User: The target is a DUF4166 domain-containing protein from Actinomycetota: MQRSAPRETDAAPQLDGHWAVERRGGLLPPLIGVRKRIAGDRGVTVVGPLPGVPFRVHGLELRYEAPLSGFVDRLVPEVGGFSGRAFFHGFEYGTFALTKLERGERGVRS

The starting nanobody, numbered sequentially along its chain, is: QVQLVESGGGMVQPGGSLRLSCAASGFTVGNYAMSWVRRAPGKGPEWVSTISSGSGEIYYADSVKGRFTISRDNAKNTLYLQMNSLKPEDTALYYCARHYERNDIPFGPEHWGQGTQVTVSS

Predicted complex (target, then binder):
């Protein structure tokens, strides 16, 4: 019964971090400058200096909070990051990609 | 109470032009990200173009860049799509859509019109 995951839950995919969001298809416009910041079971989608739009992380689902609680992103691991499927009340309306942003390196390379 | 009504479709030969209109009521078009979306027979919806709230940024699908122009007239509360150099593959039912938008991030469309048919054939 407990074989729903290919690996231990403690070794969950590395969602933590800063992610660039790029539109791939469907009804999404280009998402220029849009990022997701994820830490643990929480994250935000942001553009520029504006406040983030918060979501909760459940496995590979990003579930937005009220008043946007009908929106869910479902992530699929792929080389270099994730693909995403965007849903509104269960209706898939678009697809996108997440690519890890690396900023603020420690400033030291060994 | 939100309504979107598309018009201006029709039959046209390849290379022709059409201007689509989307009359909005129940909200102010300038306050929302607005898109044109099309659906060809037997295919899923395809995003065509978006104009952001405040008309600051405009985006096009690669398949229509240089041929289509999105605009809006806030005094008439109307969204437009000027379509030039039309091709048979532009044949579709064209809808305008209003997006949910929060903090300038567009989410999926929440309201649609009934669409206006564009047919490009020789």
């Amino acid at each position: 019964m407990q074989r729903s995951a290919p690996r231990e839950t403690d070794a969950a995919p590395q969602l933590d971090g800063h992610w660039a969001v790029e539109r791939r298809g469907g009804l999404l416009p280009p998402l220029i400058g849009v990022r997701k910041r994820i830490a643990g079971d929480r994250g935000v989608t942001v553009v520029g200096p504006l406040p983030g739009v918060p979501f909760r992380v459940h496995g590979l689902e990003l579930r937005y909070e009220a008043p946007l609680s009908g929106f869910v992103d479902r992530l699929v691991p792929e080389v270099g990051g994730f693909s995403g499927r965007a849903f509104f009340h269960g209706f898939e309306y678009g697809t996108f990609a997440l690519t890890k942003l690396e900023r603020g390196e420690r400033g030291v390379r060994s | 109470q939100v309504q979107l009504v598309e018009s201006g479709g029709g039959m046209v030969q390849p290379g022709g032009s059409l201007r689509l209109s989307c009359a909005a009521s129940g909200f102010t078009v300038g306050n929302y990200a607005m898109s044109w979306v099309r659906r060809a027979p037997g295919k899923g919806p395809e995003w065509v173009s978006t104009i952001s709230s405040g008309s600051g940024e405009i985006y096009y699908a690669d398949s229509v860049k240089g041929r289509f122009t999105i605009s809006r007239d806030n005094a008439k509360n109307t969204l437009y799509l000027q379509m030039n150099s039309l091709k048979p593959e532009d044949t579709a039912l064209y809808y305008c859509a209003r997006h949910y938008e929060r903090n300038d991030i567009p989410f999926g469309p929440e309201h649609w019109g009934q669409g206006t048919q564009v047919t490009v054939s020789s």

All structures and outcomes here come from computation, and none from experiment.

What happens with four binder replacements together: Y to L at position 59, R to V at 102, N to I at 103 and G to Y at 108?

Advisor: This mutant is a far poorer predicted binder and is set aside. In the parent, Y59 in CDR2 rests on target P30 and I32. In CDR3, R102 lies against target V53, P67 and L68, N103 hydrogen-bonds to the target's P51 backbone, and G108 grazes target F71 and Y93. The mutant cannot be placed reliably, and no single replacement can be blamed.

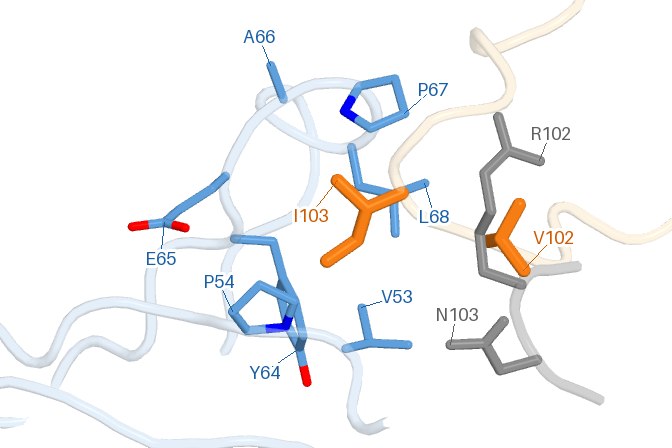
R to V at position 102 and N to I at 103 are laid onto the parent's pose near target V53, P67 and L68, with old side chains gray, new ones orange and target residues blue. Each close-up shows one of several predicted models, with close polar atoms joined by dashes; only those that persist from model to model count as bonds in the text.

User: What about P to L at position 106?

Advisor: It is predicted to boost binding greatly, and this mutant becomes the parent. The CDR3 proline contacts target loop residues P29 and L31, whereas leucine keeps only P29. The contacts alone do not explain the gain; leucine may fit this nonpolar patch better or relax the CDR3 backbone.

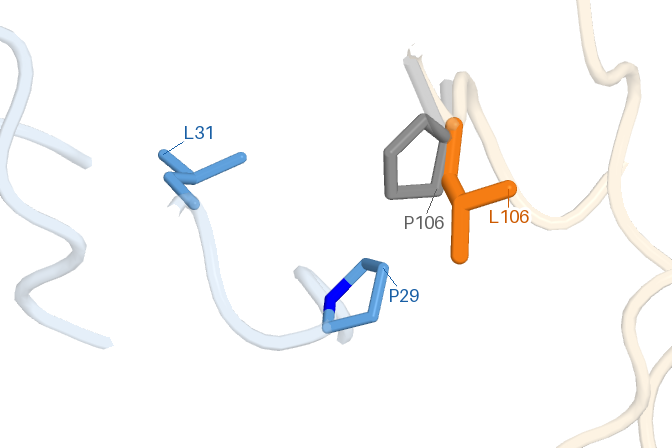
P to L at position 106 is shown beside target P29 and L31.

User: And D to G at position 104?

Advisor: The modelled interaction gets stronger, so G104 is carried forward. The CDR3 aspartate sits against target L50, while glycine only brushes V47 and L50. Binder N103 gains contact with target P51 and binder I105 with target V34, though binder W47 loses target R23. Removing a charge from a greasy surface plausibly helps, as may a more flexible turn.

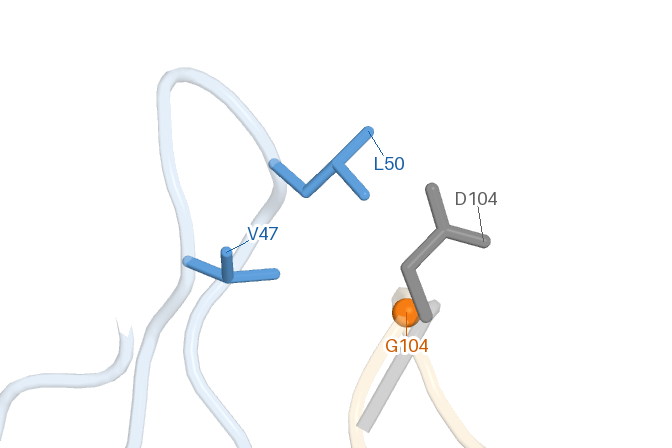
D to G at position 104 appears with target V47 and L50.

User: How does G to E at position 108 fare?

Advisor: Predicted binding diminishes sharply, and the parent stays. Its G108, in CDR3, makes a backbone hydrogen bond to target Y93. The mutant has no dependable placement, but a likely difficulty is fitting a longer, charged side chain among the target's aromatic rings.

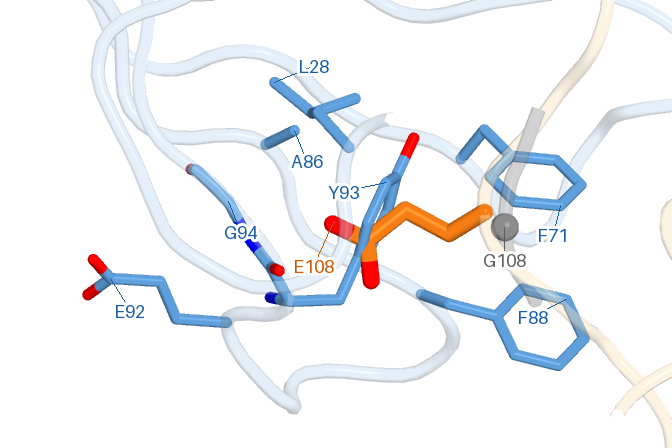
G to E at position 108 is laid onto the parent's pose near target F71, F88 and Y93.

User: What does F to A at position 107 do?

Advisor: It makes a much poorer predicted binder, so F107 is kept. This CDR3 ring nestles against target V53, Y64, L68 and F71. The mutant's binding geometry is uncertain, but alanine's methyl group is presumably too small to cover that hydrophobic cluster.

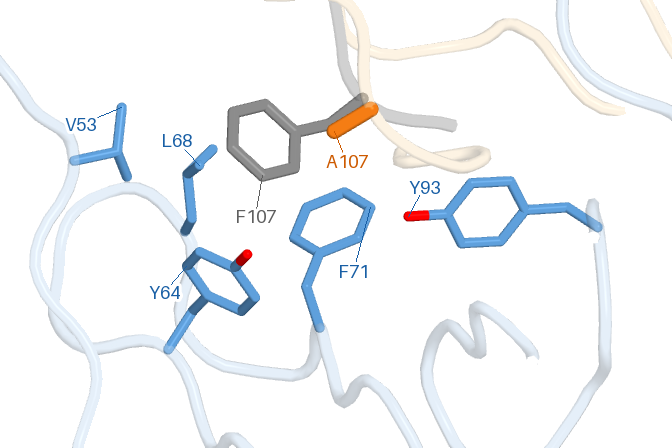
F to A at position 107 is shown with target V53, Y64, L68 and F71.

User: Suppose a mutant combines S to G at position 53, G to R at 54, H to V at 99 and E to I at 110?

Advisor: It is a better predicted binder, and all four replacements enter the parent. Positions 53 and 54, in CDR2, have no consistent target contact before or after. In CDR3, V99 meets target P29 as histidine does, while I110 keeps glutamate's contact with target F88 and adds F71. Binder Y100 loses target F71, and binder I105 loses target V34. Nonpolar side chains plausibly suit these proline and phenylalanine surfaces, but no replacement can be credited individually.

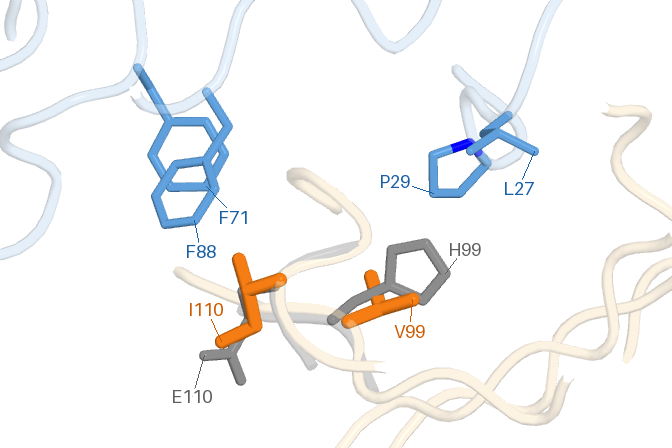
H to V at position 99 and E to I at 110 appear with target P29, F71 and F88.

User: What about T to M at position 50?

Advisor: The modelled interaction gets much weaker, and T50 stays. This CDR2 threonine only skims target P29 and P30, whereas methionine presses on both, and binder I105 gains target V34 and V53. Added contact does not explain a loss; perhaps the long side chain crowds the target loop.

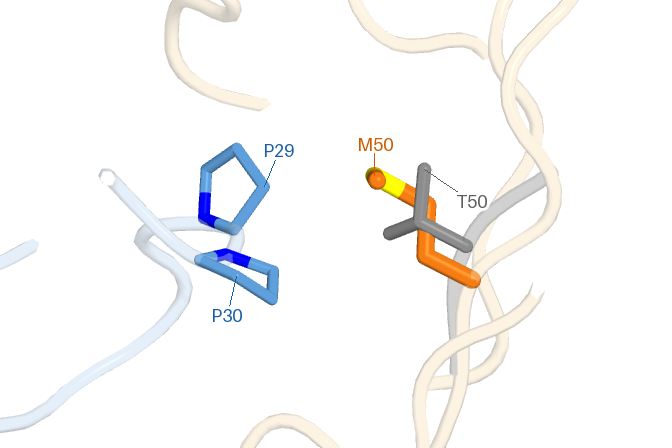
T to M at position 50 is shown beside target P29 and P30.

User: And L to D at position 106?

Advisor: This is predicted to diminish binding greatly, so leucine remains. Both residues touch target P29, and binder Y100 regains target F71. The likely cost is chemical: a carboxylate gives up water to lie against a proline ring that offers it no hydrogen bond.

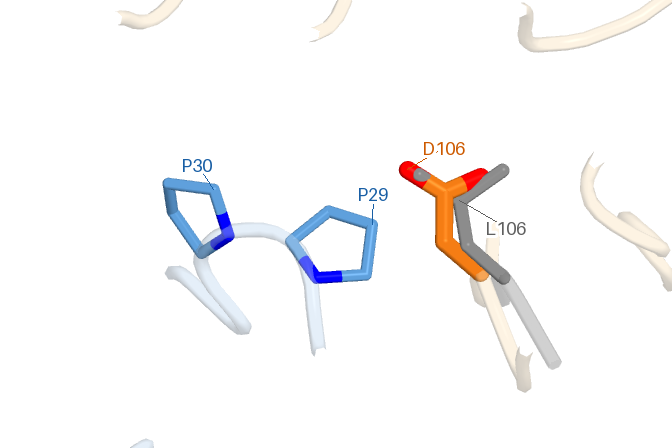
L to D at position 106 appears with target P29 and P30.

User: How does T to I at position 50 compare with the parent?

Advisor: It is a poorer predicted binder and is dropped, though the loss is smaller than with methionine. Isoleucine leans on target P29, where threonine just grazes P29 and P30. Both replacements are larger and lack the hydroxyl, suggesting a preference for something small or mildly polar.

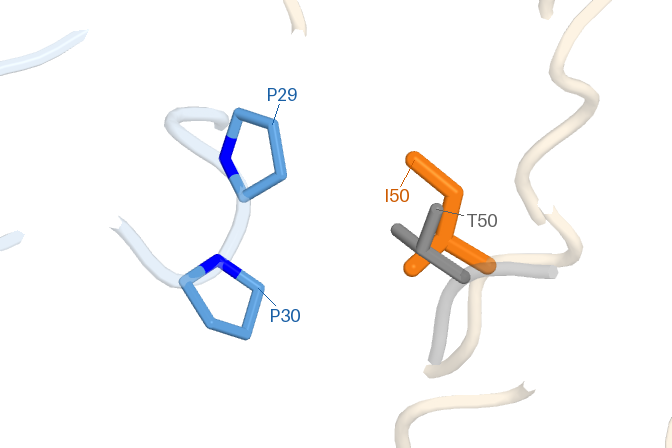
T to I at position 50 is drawn next to target P29 and P30.

User: What comes of T to W at position 50, Y to S at 59, G to H at 104 and P to F at 109 together?

Advisor: The modelled interaction gets far weaker, leaving the parent unchanged. There, binder T50 and G104 touch the target only lightly, Y59 covers target P30 and I32, and P109 in CDR3 meets target L27 and Y93. The mutant settles into no trustworthy arrangement. Added bulk or the missing tyrosine ring could be responsible, but their effects cannot be separated.

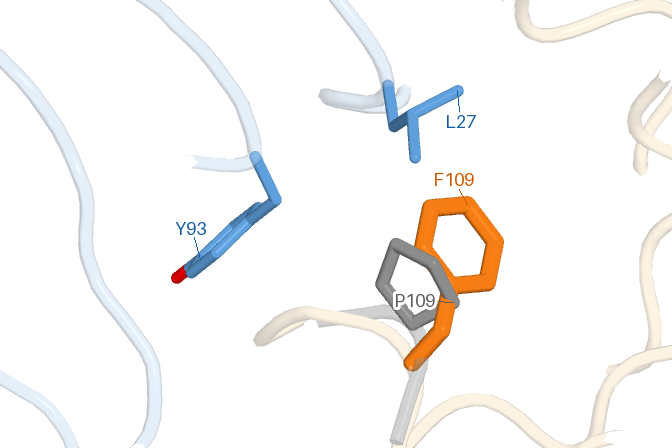
P to F at position 109, one of this mutant's replacements, appears with target L27 and Y93.

User: What about G to F at position 108?

Advisor: Predicted binding diminishes steeply, so glycine stays. It lies just within reach of target L27, L28, P29, F71 and Y93, while phenylalanine presses against L27, F71, F88 and Y93. Binder I105 and W112 gain contacts, but binder I110 loses target F71. Although the ring matches the surface chemically, it may wedge into space the loop needs to seat itself.

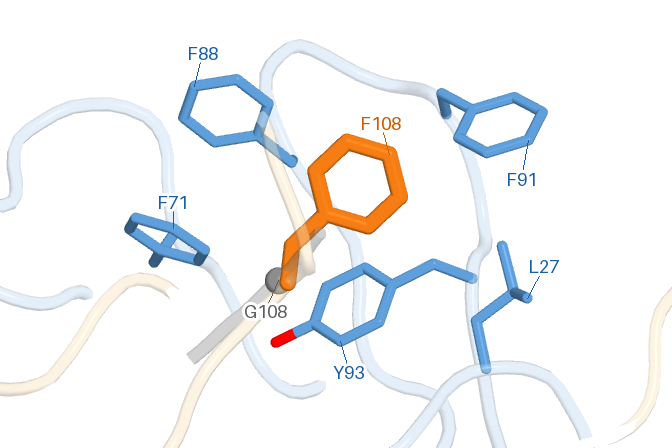
G to F at position 108 is shown among target L27, F71, F88 and Y93.

User: And I to Q at position 105, with G to W at 108, P to F at 109 and I to Y at 110?

Advisor: That combination is a far poorer predicted binder and is not kept. In the parent's CDR3, I105 lies along target T45, V46 and V47, and I110 against target F71 and F88. The mutant's contacts cannot be read with confidence. Tryptophan fits the pattern of unfavorable side chains at 108, but any of the other replacements could contribute.

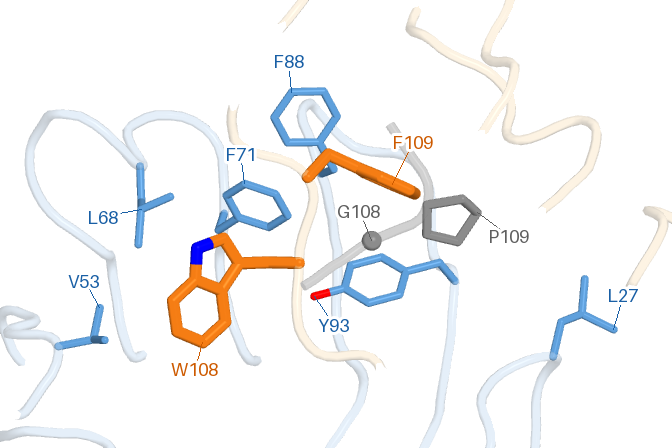
G to W at position 108 and P to F at 109 appear with target L27, F71, F88 and Y93.

User: What does G to L at position 108 do?

Advisor: It makes the modelled interaction much weaker, and the parent stands. Leucine turns glycine's light touches into firm contact with target L27, F71, F88 and Y93. Binder I105 and W112 again gain contacts, but binder F107 loses target V53, and binder P109 loses target L27 and Y93. With charged, aromatic and aliphatic replacements all faring badly, glycine's size or backbone freedom is probably what matters.

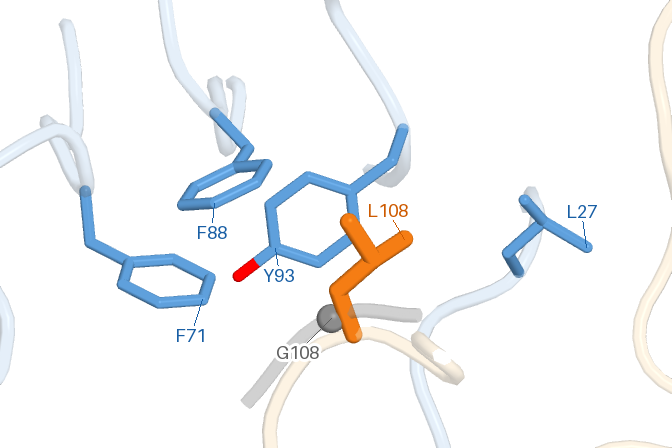
G to L at position 108 is drawn with target L27, F71, F88 and Y93.

User: How about P to F at position 109 alone?

Advisor: On its own it is predicted to diminish binding greatly, so P109 is retained. Proline touches target L27 and Y93, but phenylalanine keeps only L27. Binder W112 also loses target F91, while binder Y100 gains target F71. Proline's compact ring may hold the loop in a shape that reaches Y93.

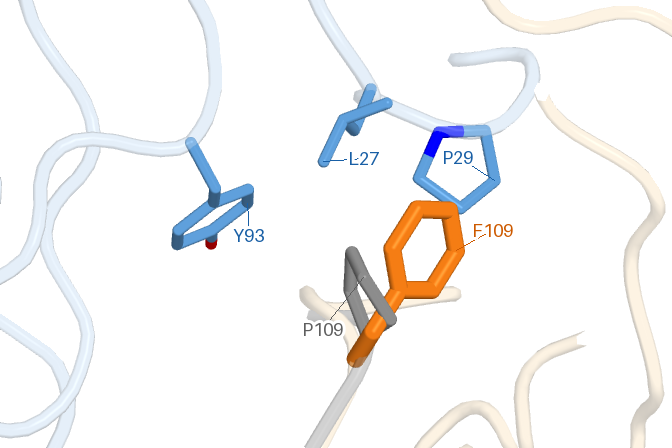
P to F at position 109 is shown near target L27, P29 and Y93.

User: And I to L at position 105?

Advisor: Predicted binding is essentially unchanged, and the parent keeps isoleucine. Leucine preserves the contacts with target T45, V46 and V47 and adds V34 and V53, while binder W47 gains target L28. The extra contacts bring no evident benefit, so this patch seems to accept either branched hydrophobic shape.

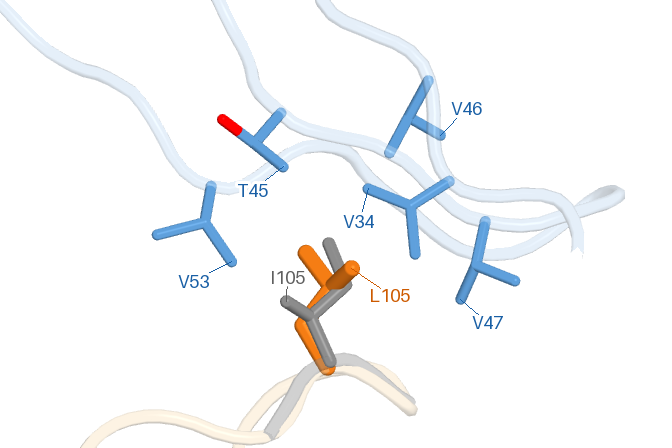
I to L at position 105 appears with target V34, T45, V46, V47 and V53.

User: What about P to L at position 109?

Advisor: This mutant is a much poorer predicted binder, and proline stays. Leucine holds target L27 but loses Y93, and target F71 trades contact with binder I110 for binder Y100. As with phenylalanine, hydrophobicity seems no substitute for proline's shape and rigidity.

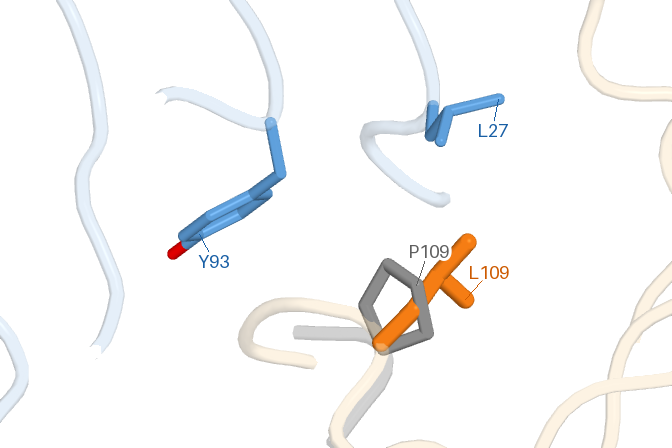
P to L at position 109 is shown beside target L27 and Y93.

User: Which design is best overall?

Advisor: The current parent, a far better predicted binder than the start. It carries S to G at position 53, G to R at 54, H to V at 99, D to G at 104, P to L at 106 and E to I at 110, and its interface is modelled with confidence.

Its sequence is: QVQLVESGGGMVQPGGSLRLSCAASGFTVGNYAMSWVRRAPGKGPEWVSTISGRSGEIYYADSVKGRFTISRDNAKNTLYLQMNSLKPEDTALYYCARVYERNGILFGPIHWGQGTQVTVSS

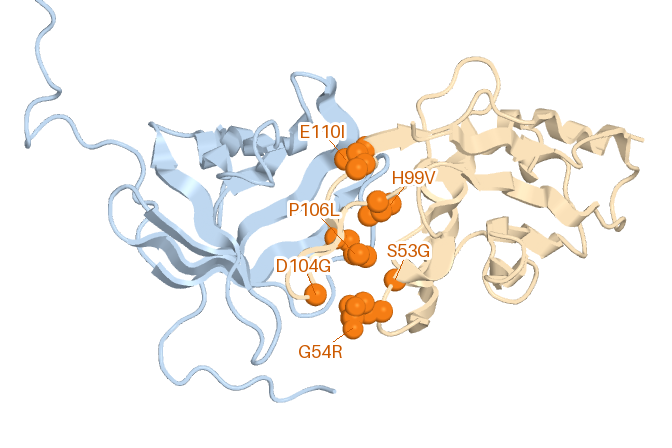
The whole final complex shows the target in pale blue, the binder in pale orange and side chains differing from the start as orange spheres.

User: What does this target want from a binder?

Advisor: The predictions favor a largely hydrophobic CDR3. That means the F107 ring against target V53, Y64, L68 and F71, leucine at 106 on target P29, and isoleucine or leucine at 105 along target T45 to V47. Binder V99 and I110 fit this theme, though they are favored only as part of a group. Glycines at 104 and 108 and proline at 109 appear to let the loop sit closely.

Around this core, binder R102 lies on target V53, P67 and L68, and binder N103 hydrogen-bonds to the target's P51 backbone. The binder's framework residues V37, P45 and W47 gather around target L27, while its Y59 covers target P30 and I32.

The predictions disfavor aspartate at 104 or 106, shrinking F107 to alanine, enlarging T50, and replacing G108 or P109. Nonpolar side chains appear to help where they fit, but extra contact alone does not make a better predicted binder.